Designing an antibody against a DsrE/DsrF-like protein

The target is a DsrE/DsrF-like family protein from Litorivicinus lipolyticus, or possibly one domain of it. The site is mostly helical, with neighbouring strand and loop residues. The binder is an antibody Fv, with chains VH and VL. All structures and outcomes here come from computation, not from experiment.

Target sequence: MIALVISAPWWERSATKAGLDLAMTLASFDLPFELFIQGQACAMQNRNAPKGHPAKALSSLALYGKSAWFTDTPGDWIEGATLVTAADMNARIRACTQVIRL

Starting antibody: VH: QVQLVQSGAEVKKPGASVKVSCKASGYSFLFYIVHWVRQAPGQRLEWMGWIIPIINYPRYSQKFQDRVTITRDTSTTTAYMELSSLRSEDTAVYYCALQPLKFLSIEISIWGQGTMVTVSS VL: DIVMTQSPDSLAVSLGERATINCKSSQSVFIPLFNQNALAWYQQKPGQPPNLLIYWASTRESGVPDRFSGSGSGTDFTLTISSLQAEDVAVYYCHQADYRTPTFGGGTKVEIK

Predicted structure:
């Protein structure tokens, strides 16, 4: 199982965009992965995001069978965000065989 | 722009193996899909497989999956294709080529120069 | 695997005239999420690697002349060269970019009549 961990805020841009592109690509290829959105990257999950906001890319993951991911921050998030504690997130990441941090 | 330089021509006997290298000009290659495509003389392009270097994940054509291995080395920004149990029908030019690893990309936009592999007794 | 069938196998066209190359896929290459067809066209000149012309069925790659255009949807696609130039003598390939097993058409050789 591959873990994709996105931590950088989306307004700092290139790491977060690369992580979303990778997630969308893996999902479109029907390849297994787990997605973790933590720290300042959690703002990507904003339910009331305007056009062009990364939340639209995240919501599109469900069209490729990737309907859920883990987040460590509570908020008014789009559908698919599964709130877990930081400890639980770390345990889930540790259980993956490969970790890609972006 | 990323550039690809492939290893030189090879002459092999039936039953041998060949390993072709494809060196990219920089670490941006991690953010591409690396395809391997061959072309026998006077014949169509034939897809052999690809690798996603950043996650080290290969996929192979069903025709070749028993004989081909695609690998990469991130420190040298190089992809490799190894074809085993060579036959005379494997005489072809072998290309590596790059597709951007980004959402909504399908184009194979950057091609290596090709490596001629000749299989003869 | 999705089989790509090109026609004709070869085509002779006078300079300045229109060349039309057809490509048919055994299954739809339409991707609903993108509202786009996963189809590309490549030009290959002798002794050279393929060169990308068109992707997403109708999008020209940067630097490709306006005389090249792509059209079609689903299973039926067309590459058009509106006014053939001498440098357009080449073999043209369609390519479907299926996530699992990308495949190429058999090629169409374009020559000057």
């Amino acid at each position: 199982m591959i873990a994709l961990v996105i931590s950088a805020p989306w307004w700092e841009r290139s790491a977060t965009k690369a992580g979303l592109d990778l997630a969308m690509t893996l999902a479109s290829f029907d390849l297994p992965f787990e997605l973790f959105i933590q720290g300042q990257a959690c703002a990507m999950q904003n339910r009331n995001a305007p056009k062009g906001h990364p939340a639209k890319a995240l919501s599109s993951l469900a069209l490729y069978g990737k309907s859920a991911w883990f987040t460590d921050t509570p908020g008014d998030w789009i559908e698919g965000a599964t709130l877990v504690t930081a400890a639980d997130m770390n345990a889930r990441i540790r259980a993956c065989t490969q970790v890609i941090r972006l | 722009q990323v550039q690809l330089v492939q290893s030189g021509a090879e002459v092999k006997k039936p039953g041998a193996s060949v390993k072709v290298s494809c060196k990219a000009s920089g670490y941006s290659f991690l953010f591409y899909i690396v395809h391997w495509v061959r072309q026998a003389p006077g014949q169509r392009l034939e897809w052999m497989g690809w690798i996603i270097p950043i996650i080290n994940y290969p996929r192979y054509s069903q025709k070749f999956q028993d004989r081909v291995t695609i690998t990469r080395d991130t420190s040298t920004t190089t992809a490799y294709m190894e074809l085993s149990s060579l036959r005379s029908e494997d005489t072809a030019v072998y290309y590596c080529a790059l597709q951007p690893l980004k959402f909504l990309s399908i184009e194979i936009s950057i091609w290596g120069q090709g490596t001629m592999v000749t299989v003869s007794s | 695997d999705i089989v790509m069938t090109q026609s004709p196998d070869s085509l002779a066209v006078s300079l300045g005239e229109r060349a039309t190359i057809n490509c048919k896929s055994s299954q739809s290459v339409f991707i609903p999420l993108f509202n786009q067809n996963a189809l590309a066209w490549y030009q290959q000149k002798p002794g050279q690697p393929p060169n990308l012309l068109i992707y997403w069925a109708s999008t020209r790659e940067s630097g490709v002349p306006d005389r090249f255009s792509g059209s079609g949807s689903g299973t039926d696609f067309t590459l058009t060269i509106s006014s053939l130039q001498a440098e357009d003598v080449a073999v043209y390939y369609c390519h479907q970019a299926d996530y699992r097993t990308p495949t190429f058409g058999g090629g169409t050789k374009v020559e000057i009549k």

Numbering runs sequentially along each chain. Antibody residues are marked VH or VL, and unmarked residues are the target's. Each variant is built on and compared with the baseline, the best design so far.

Is combining VH K102->N, VH F103->Y, VL I31->S and VL Y99->S deleterious to binding? No, it is predicted to be neutral, and the baseline stays. In CDR-H3, asparagine still lies against D21, while tyrosine touches D21 and M24 without the old backbone hydrogen bond. The VL serines weaken contact with Y64 and F29, but VL L33 gains M24.

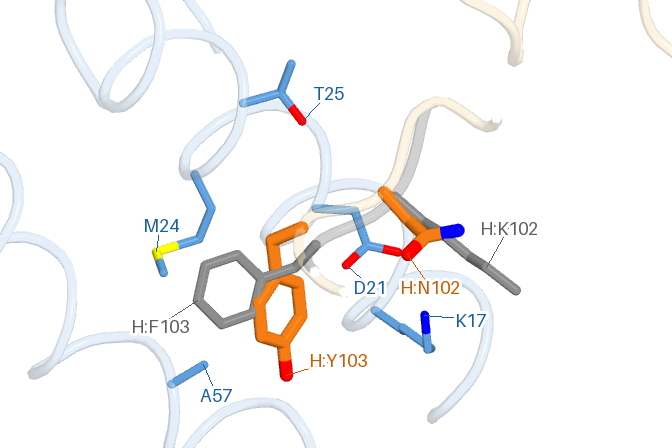
VH F103->Y and VH K102->N near K17, D21 and M24, with old side chains gray, new ones orange and target residues blue. Only one of the repeated predictions is pictured each time, with dashes for its possible hydrogen bonds; the text counts only contacts that most of the models share.

Tighter or looser binding after VH W50->N and VH F103->I? Looser, by prediction, so neither is kept. The CDR-H2 tryptophan rests against F29, whereas the small, polar asparagine makes no lasting contact. Isoleucine still meets D21 and M24 but lacks the backbone hydrogen bond. Either loss could matter.

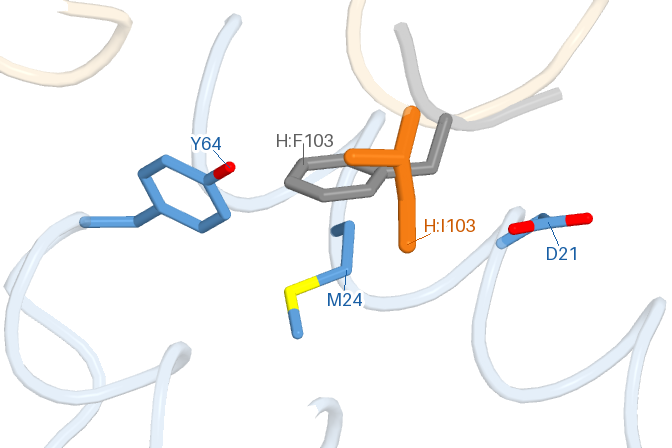
VH F103->I beside D21, M24 and Y64.

How is the favourability of binding affected by VH W50->V, VH K102->Y, VL L33->F and VL Y99->Q? It goes down in the model, and the baseline holds. Valine also fails to reach F29, suggesting that VH 50 needs size as well as hydrophobicity. In CDR-L1, phenylalanine keeps L63 but loses Y64. The other replacements retain their partners, D21 and F29.

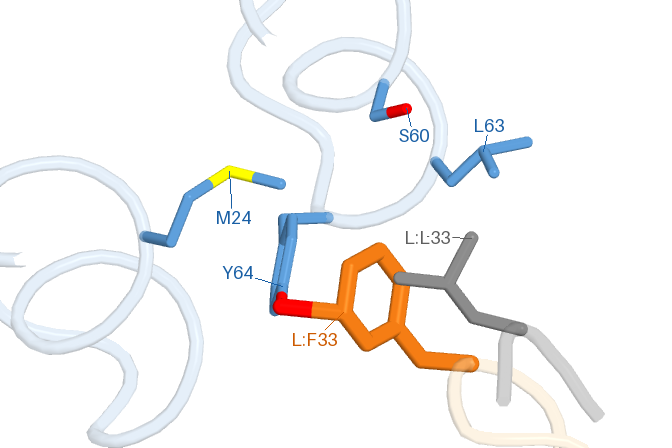
VL L33->F beside M24, S60, L63 and Y64.

Do VH I33->V, VH I52->Y, VH L101->V and VL Y99->R damage binding? They do; predicted binding suffers badly, and all are dropped. Originally VH L101 touches T25 and the other three touch F29. Reshaping so much around one ring may spoil the fit, but the variant cannot be placed reliably, so its contacts are unknown.

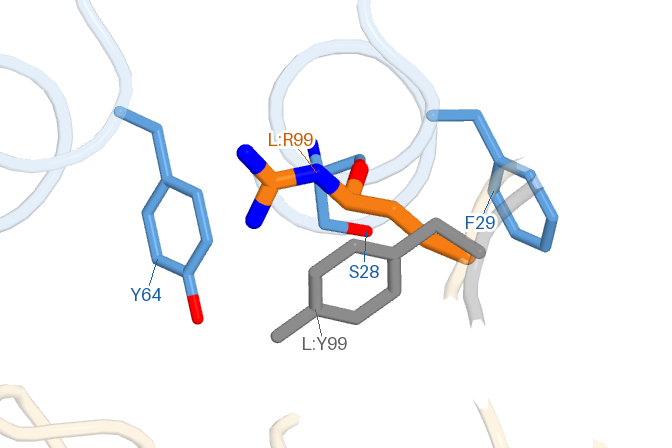
VL Y99->R with S28, F29 and Y64.

Are VH I52->F, VH I55->S, VH Y57->V and VH K102->R deleterious? Yes, severely so in the prediction, and the baseline remains. The old side chains meet F29, the strand residues I2 and I100, L31, and D21, respectively. Again no trustworthy binding position emerges. Both this variant and the previous one put a ring at VH 52, which may be too bulky, although other replacements accompany it.

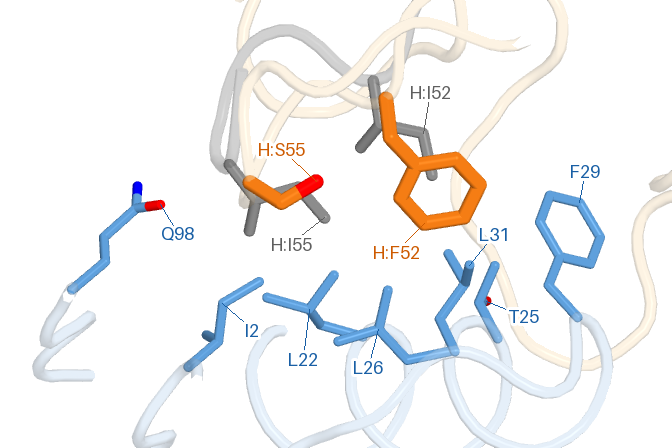
VH I55->S and VH I52->F, laid onto the baseline's pose, near I2, L26, F29 and Q98.

Is binding tighter or looser with VH I55->L and VH Y57->F? It is predicted to be looser, so the pair is discarded. Leucine keeps I2, I100 and the backbone hydrogen bond to Q98, and adds L22 and L26. Phenylalanine still rests on L31. The contacts do not explain the decline.

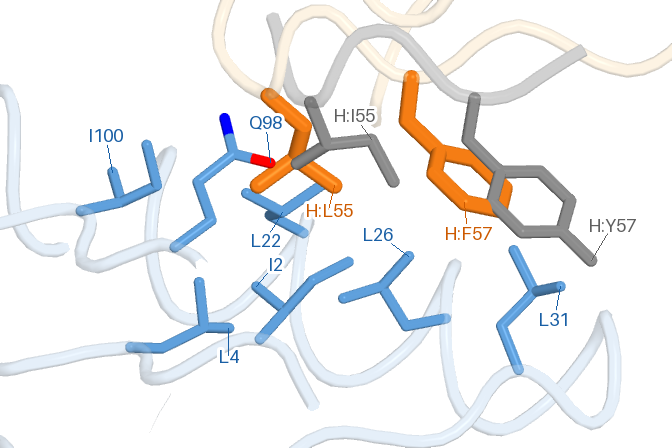
VH I55->L and VH Y57->F among I2, L22, L26, L31, Q98 and I100.

How do VH S28->N and VL F34->Y affect the favourability of binding? The computed result is essentially unaffected, and the baseline stands. VH 28 stays clear of the target. The tyrosine's hydroxyl allows a hydrogen bond to Y64 on top of the existing packing. Meanwhile VH I54 gains a backbone hydrogen bond to Q98, and VH I55 loses I100.

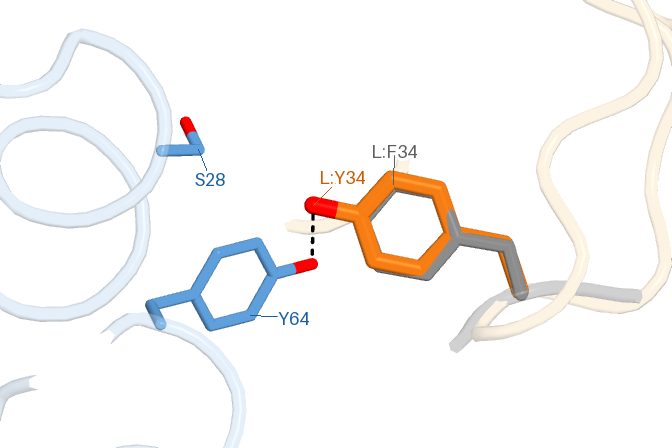
VL F34->Y beside S28 and Y64.

Does pairing VH L101->I with VL I31->S damage binding? It doesn't; predicted binding improves, and this becomes the baseline. Leucine touches T25, while isoleucine, which branches nearer the backbone, also reaches D21 and L22. VH F103 gains H53 and K56, and VH I55 packs against Q98. Serine gives up a faint contact with Y64, and VL L33 loses L63. A snugger CDR-H3 is a plausible reason, though neither replacement is tested alone.

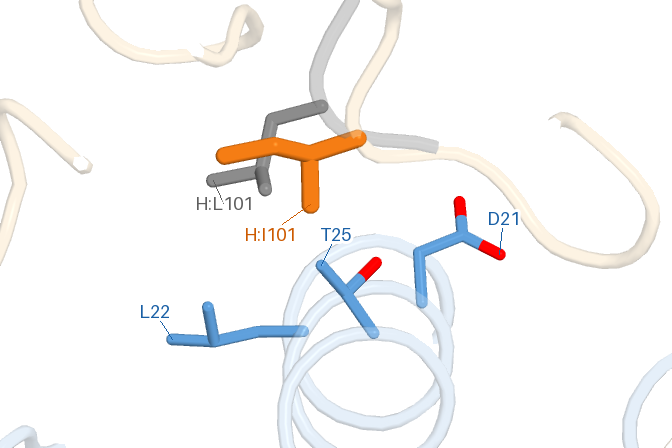
VH L101->I against D21, L22 and T25.

Is the set VH I54->M, VH R59->I, VH K102->Y and VH F103->W deleterious? Yes, the model finds it so, and it is dropped. Methionine only grazes L22, where isoleucine sits firmly. Removing the arginine costs a hydrogen bond to the F29 backbone, and VH I52 loses F29 too. Tyrosine, like lysine, makes little contact. Tryptophan adds S60, but that may not offset the weaker hold around F29.

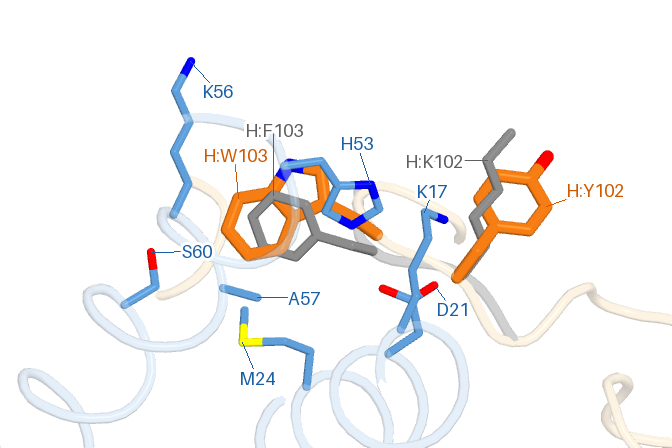
VH F103->W and VH K102->Y near D21, M24, H53, K56 and S60.

Tighter or looser after VH I54->F and VH F103->M? Neither, really, according to the prediction, so the baseline is unchanged. The larger ring at VH 54 keeps L22 and extends to I100 and L102. Flexible methionine preserves the backbone hydrogen bond to D21 and the packing on M24, H53, K56 and A57, so a ring seems optional here.

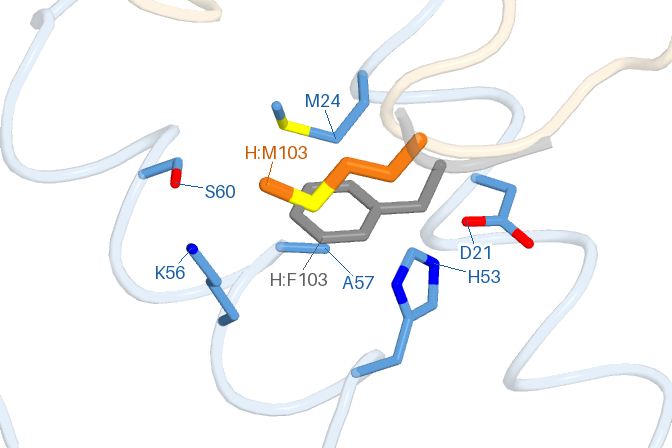
VH F103->M among D21, M24, H53, K56, A57 and S60.

What happens to the favourability of binding with VL L33->I and VL F34->V? It is predicted to stay level, and neither is adopted. In this baseline both original residues touch M24 and S28, with the leucine also reaching A27, S60 and Y64. Isoleucine instead meets L63 and Y64, and valine merely brushes Y64. CDR-L1 appears able to shed some packing at little cost.

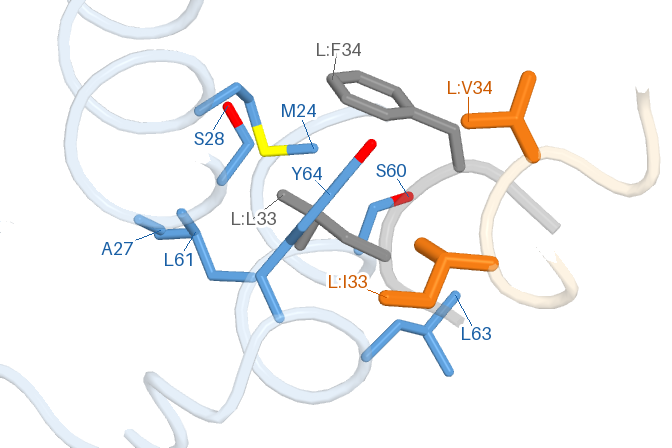
VL L33->I and VL F34->V near M24, S28, L63 and Y64.

Do VH F31->M, VH F103->Y and VL Y99->G harm binding? They don't; modelled binding improves, and all three enter the baseline. In CDR-H1, methionine settles against A18, which phenylalanine only skims. Tyrosine keeps the backbone bond to D21 and trades packing on H53 and K56 for a hydrogen bond to S60, a natural partner for its hydroxyl. Glycine replaces a side chain that by now has no stable contact. VH F103->Y also appears in the neutral first variant, so its value may depend on its neighbours.

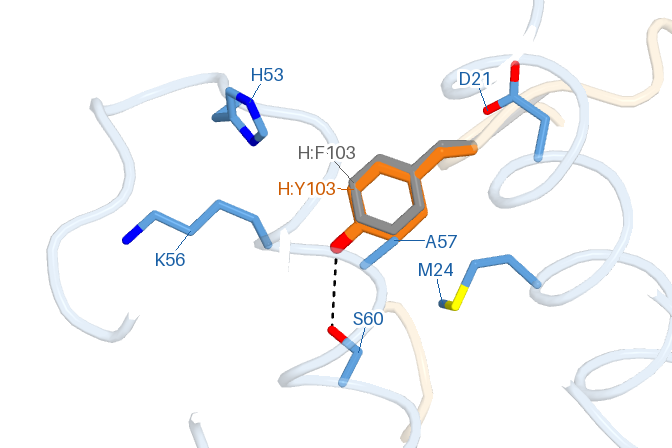
VH F103->Y with D21, M24, H53, K56, A57 and S60.

Are VH S28->N, VL P32->R and VL A97->S deleterious? No, they are neutral in the model, and the baseline stays. Arginine loses the proline's contact with Y64, which seems dispensable. The other two positions are out of steady contact before and after.

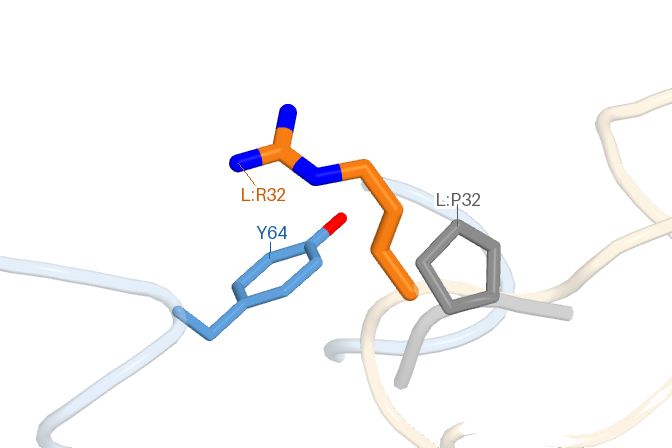
VL P32->R beside Y64.

Is binding tighter or looser after VH I52->T, VH Y103->W and VL F34->S? Much looser, the model predicts, and none is kept. Threonine, smaller and more polar than isoleucine, hardly reaches F29. Tryptophan loses the hydrogen bond to S60, and serine abandons M24 and S28. VH I101 and VL L33 also lose contacts, so the damage may come from loosening several loops together.

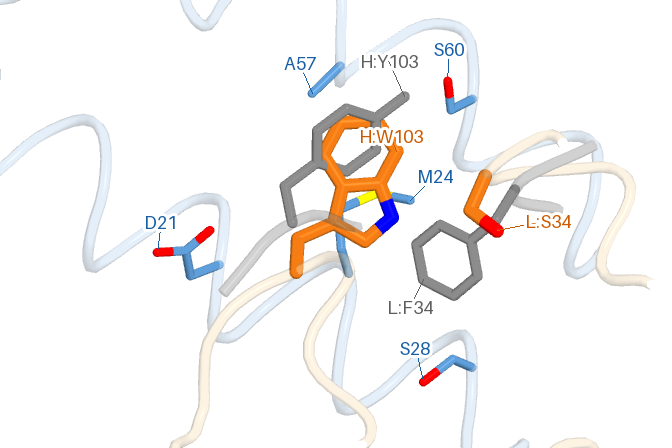
VH Y103->W and VL F34->S near D21, M24, S28 and S60.

How does the favourability of binding respond to VH I33->G, VH Y57->R, VH I101->V and VH Y103->E? The computed favourability goes down, and the baseline holds. Glycine loses F29, arginine leaves L31, and the shorter valine lets go of D21, L22 and T25. Glutamate forfeits the tyrosine's hydrogen bonds and only grazes D21, whose like charge may repel it. The antibody shifts on the target, with VH I52 moving from F29 to L22.

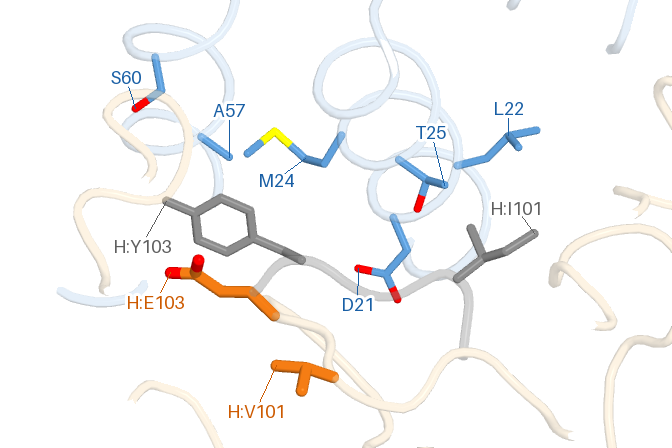
VH Y103->E and VH I101->V near D21, L22, M24, T25 and S60.

Is binding damaged by VH L104->E, VH I106->F, VL P32->R and VL A38->L? It isn't; predicted binding improves, and the variant becomes the baseline. Two CDR-H3 positions that lacked steady contact now engage. Glutamate forms a salt bridge with K17, despite lying near the like-charged D21, and phenylalanine spreads over T25, S28 and F29. Arginine touches Y64 as proline did, and VL 38 stays off the target. VL L33 gains L61 and a backbone hydrogen bond to S60. The added contacts plausibly explain the gain, but no single replacement can be credited.

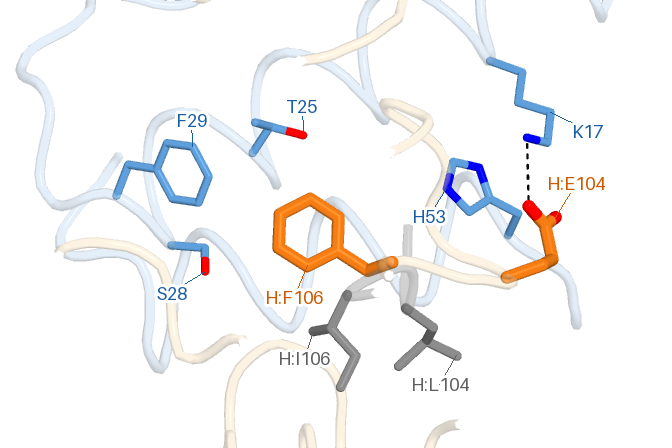
VH I106->F and VH L104->E with K17, T25, S28 and F29.

Are VH I33->V, VH Y57->T and VL A97->S deleterious? No, the predicted effect is neutral, and they are not carried forward. Valine still reaches F29, so a slightly shorter hydrophobic side chain seems to suffice. Threonine keeps only a trace of the tyrosine's contact with L31, and VL 97 remains away from the target.

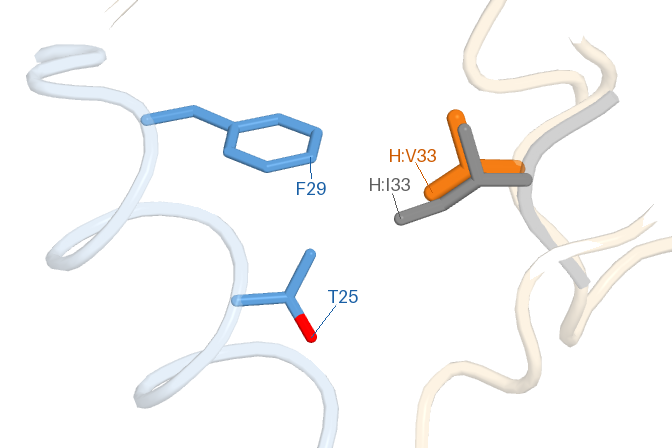
VH I33->V beside T25 and F29.

The best design overall carries VH F31->M, L101->I, F103->Y, L104->E and I106->F, along with VL I31->S, P32->R, A38->L and Y99->G. It is predicted to bind far better than the starting antibody, and its interface is modelled with confidence.

Final antibody: VH: QVQLVQSGAEVKKPGASVKVSCKASGYSFLMYIVHWVRQAPGQRLEWMGWIIPIINYPRYSQKFQDRVTITRDTSTTTAYMELSSLRSEDTAVYYCALQPIKYESFEISIWGQGTMVTVSS VL: DIVMTQSPDSLAVSLGERATINCKSSQSVFSRLFNQNLLAWYQQKPGQPPNLLIYWASTRESGVPDRFSGSGSGTDFTLTISSLQAEDVAVYYCHQADGRTPTFGGGTKVEIK

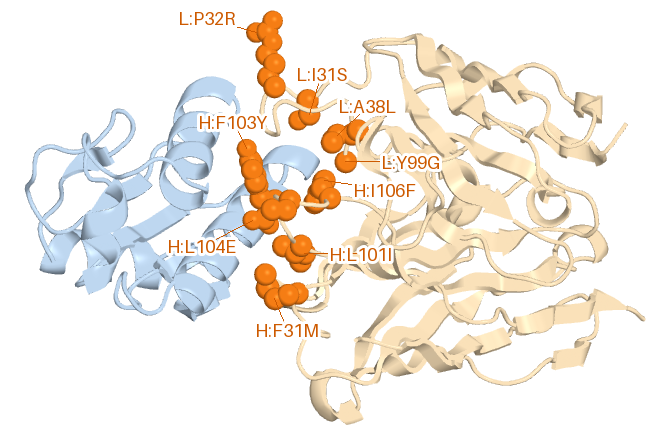
The whole final complex, with the target pale blue, the antibody pale orange and side chains that differ from the start as orange spheres.

The predictions favor a hydrophobic enclosure for F29: isoleucine or valine at VH 33, tryptophan at VH 50, isoleucine at VH 52 and phenylalanine at VH 106, with VH R59 bonding to the F29 backbone. Beside it, they favor isoleucine or phenylalanine at VH 54 against L22, and VH I55 against I2, Q98 and I100.

Along the helix from K17 to T25, the favored set is methionine at VH 31, isoleucine at VH 101, an uncharged, fairly large residue such as tyrosine at VH 103, and glutamate at VH 104, where it can reach K17. VL L33 and VL F34 cover M24 and S28, though other aliphatic residues are tolerated there.

The predictions argue against shrinking VH 50, putting a ring or a polar residue at VH 52, valine at VH 101, and an acid at VH 103 next to D21. Each of these appears only alongside other replacements, so they are cautions rather than isolated effects.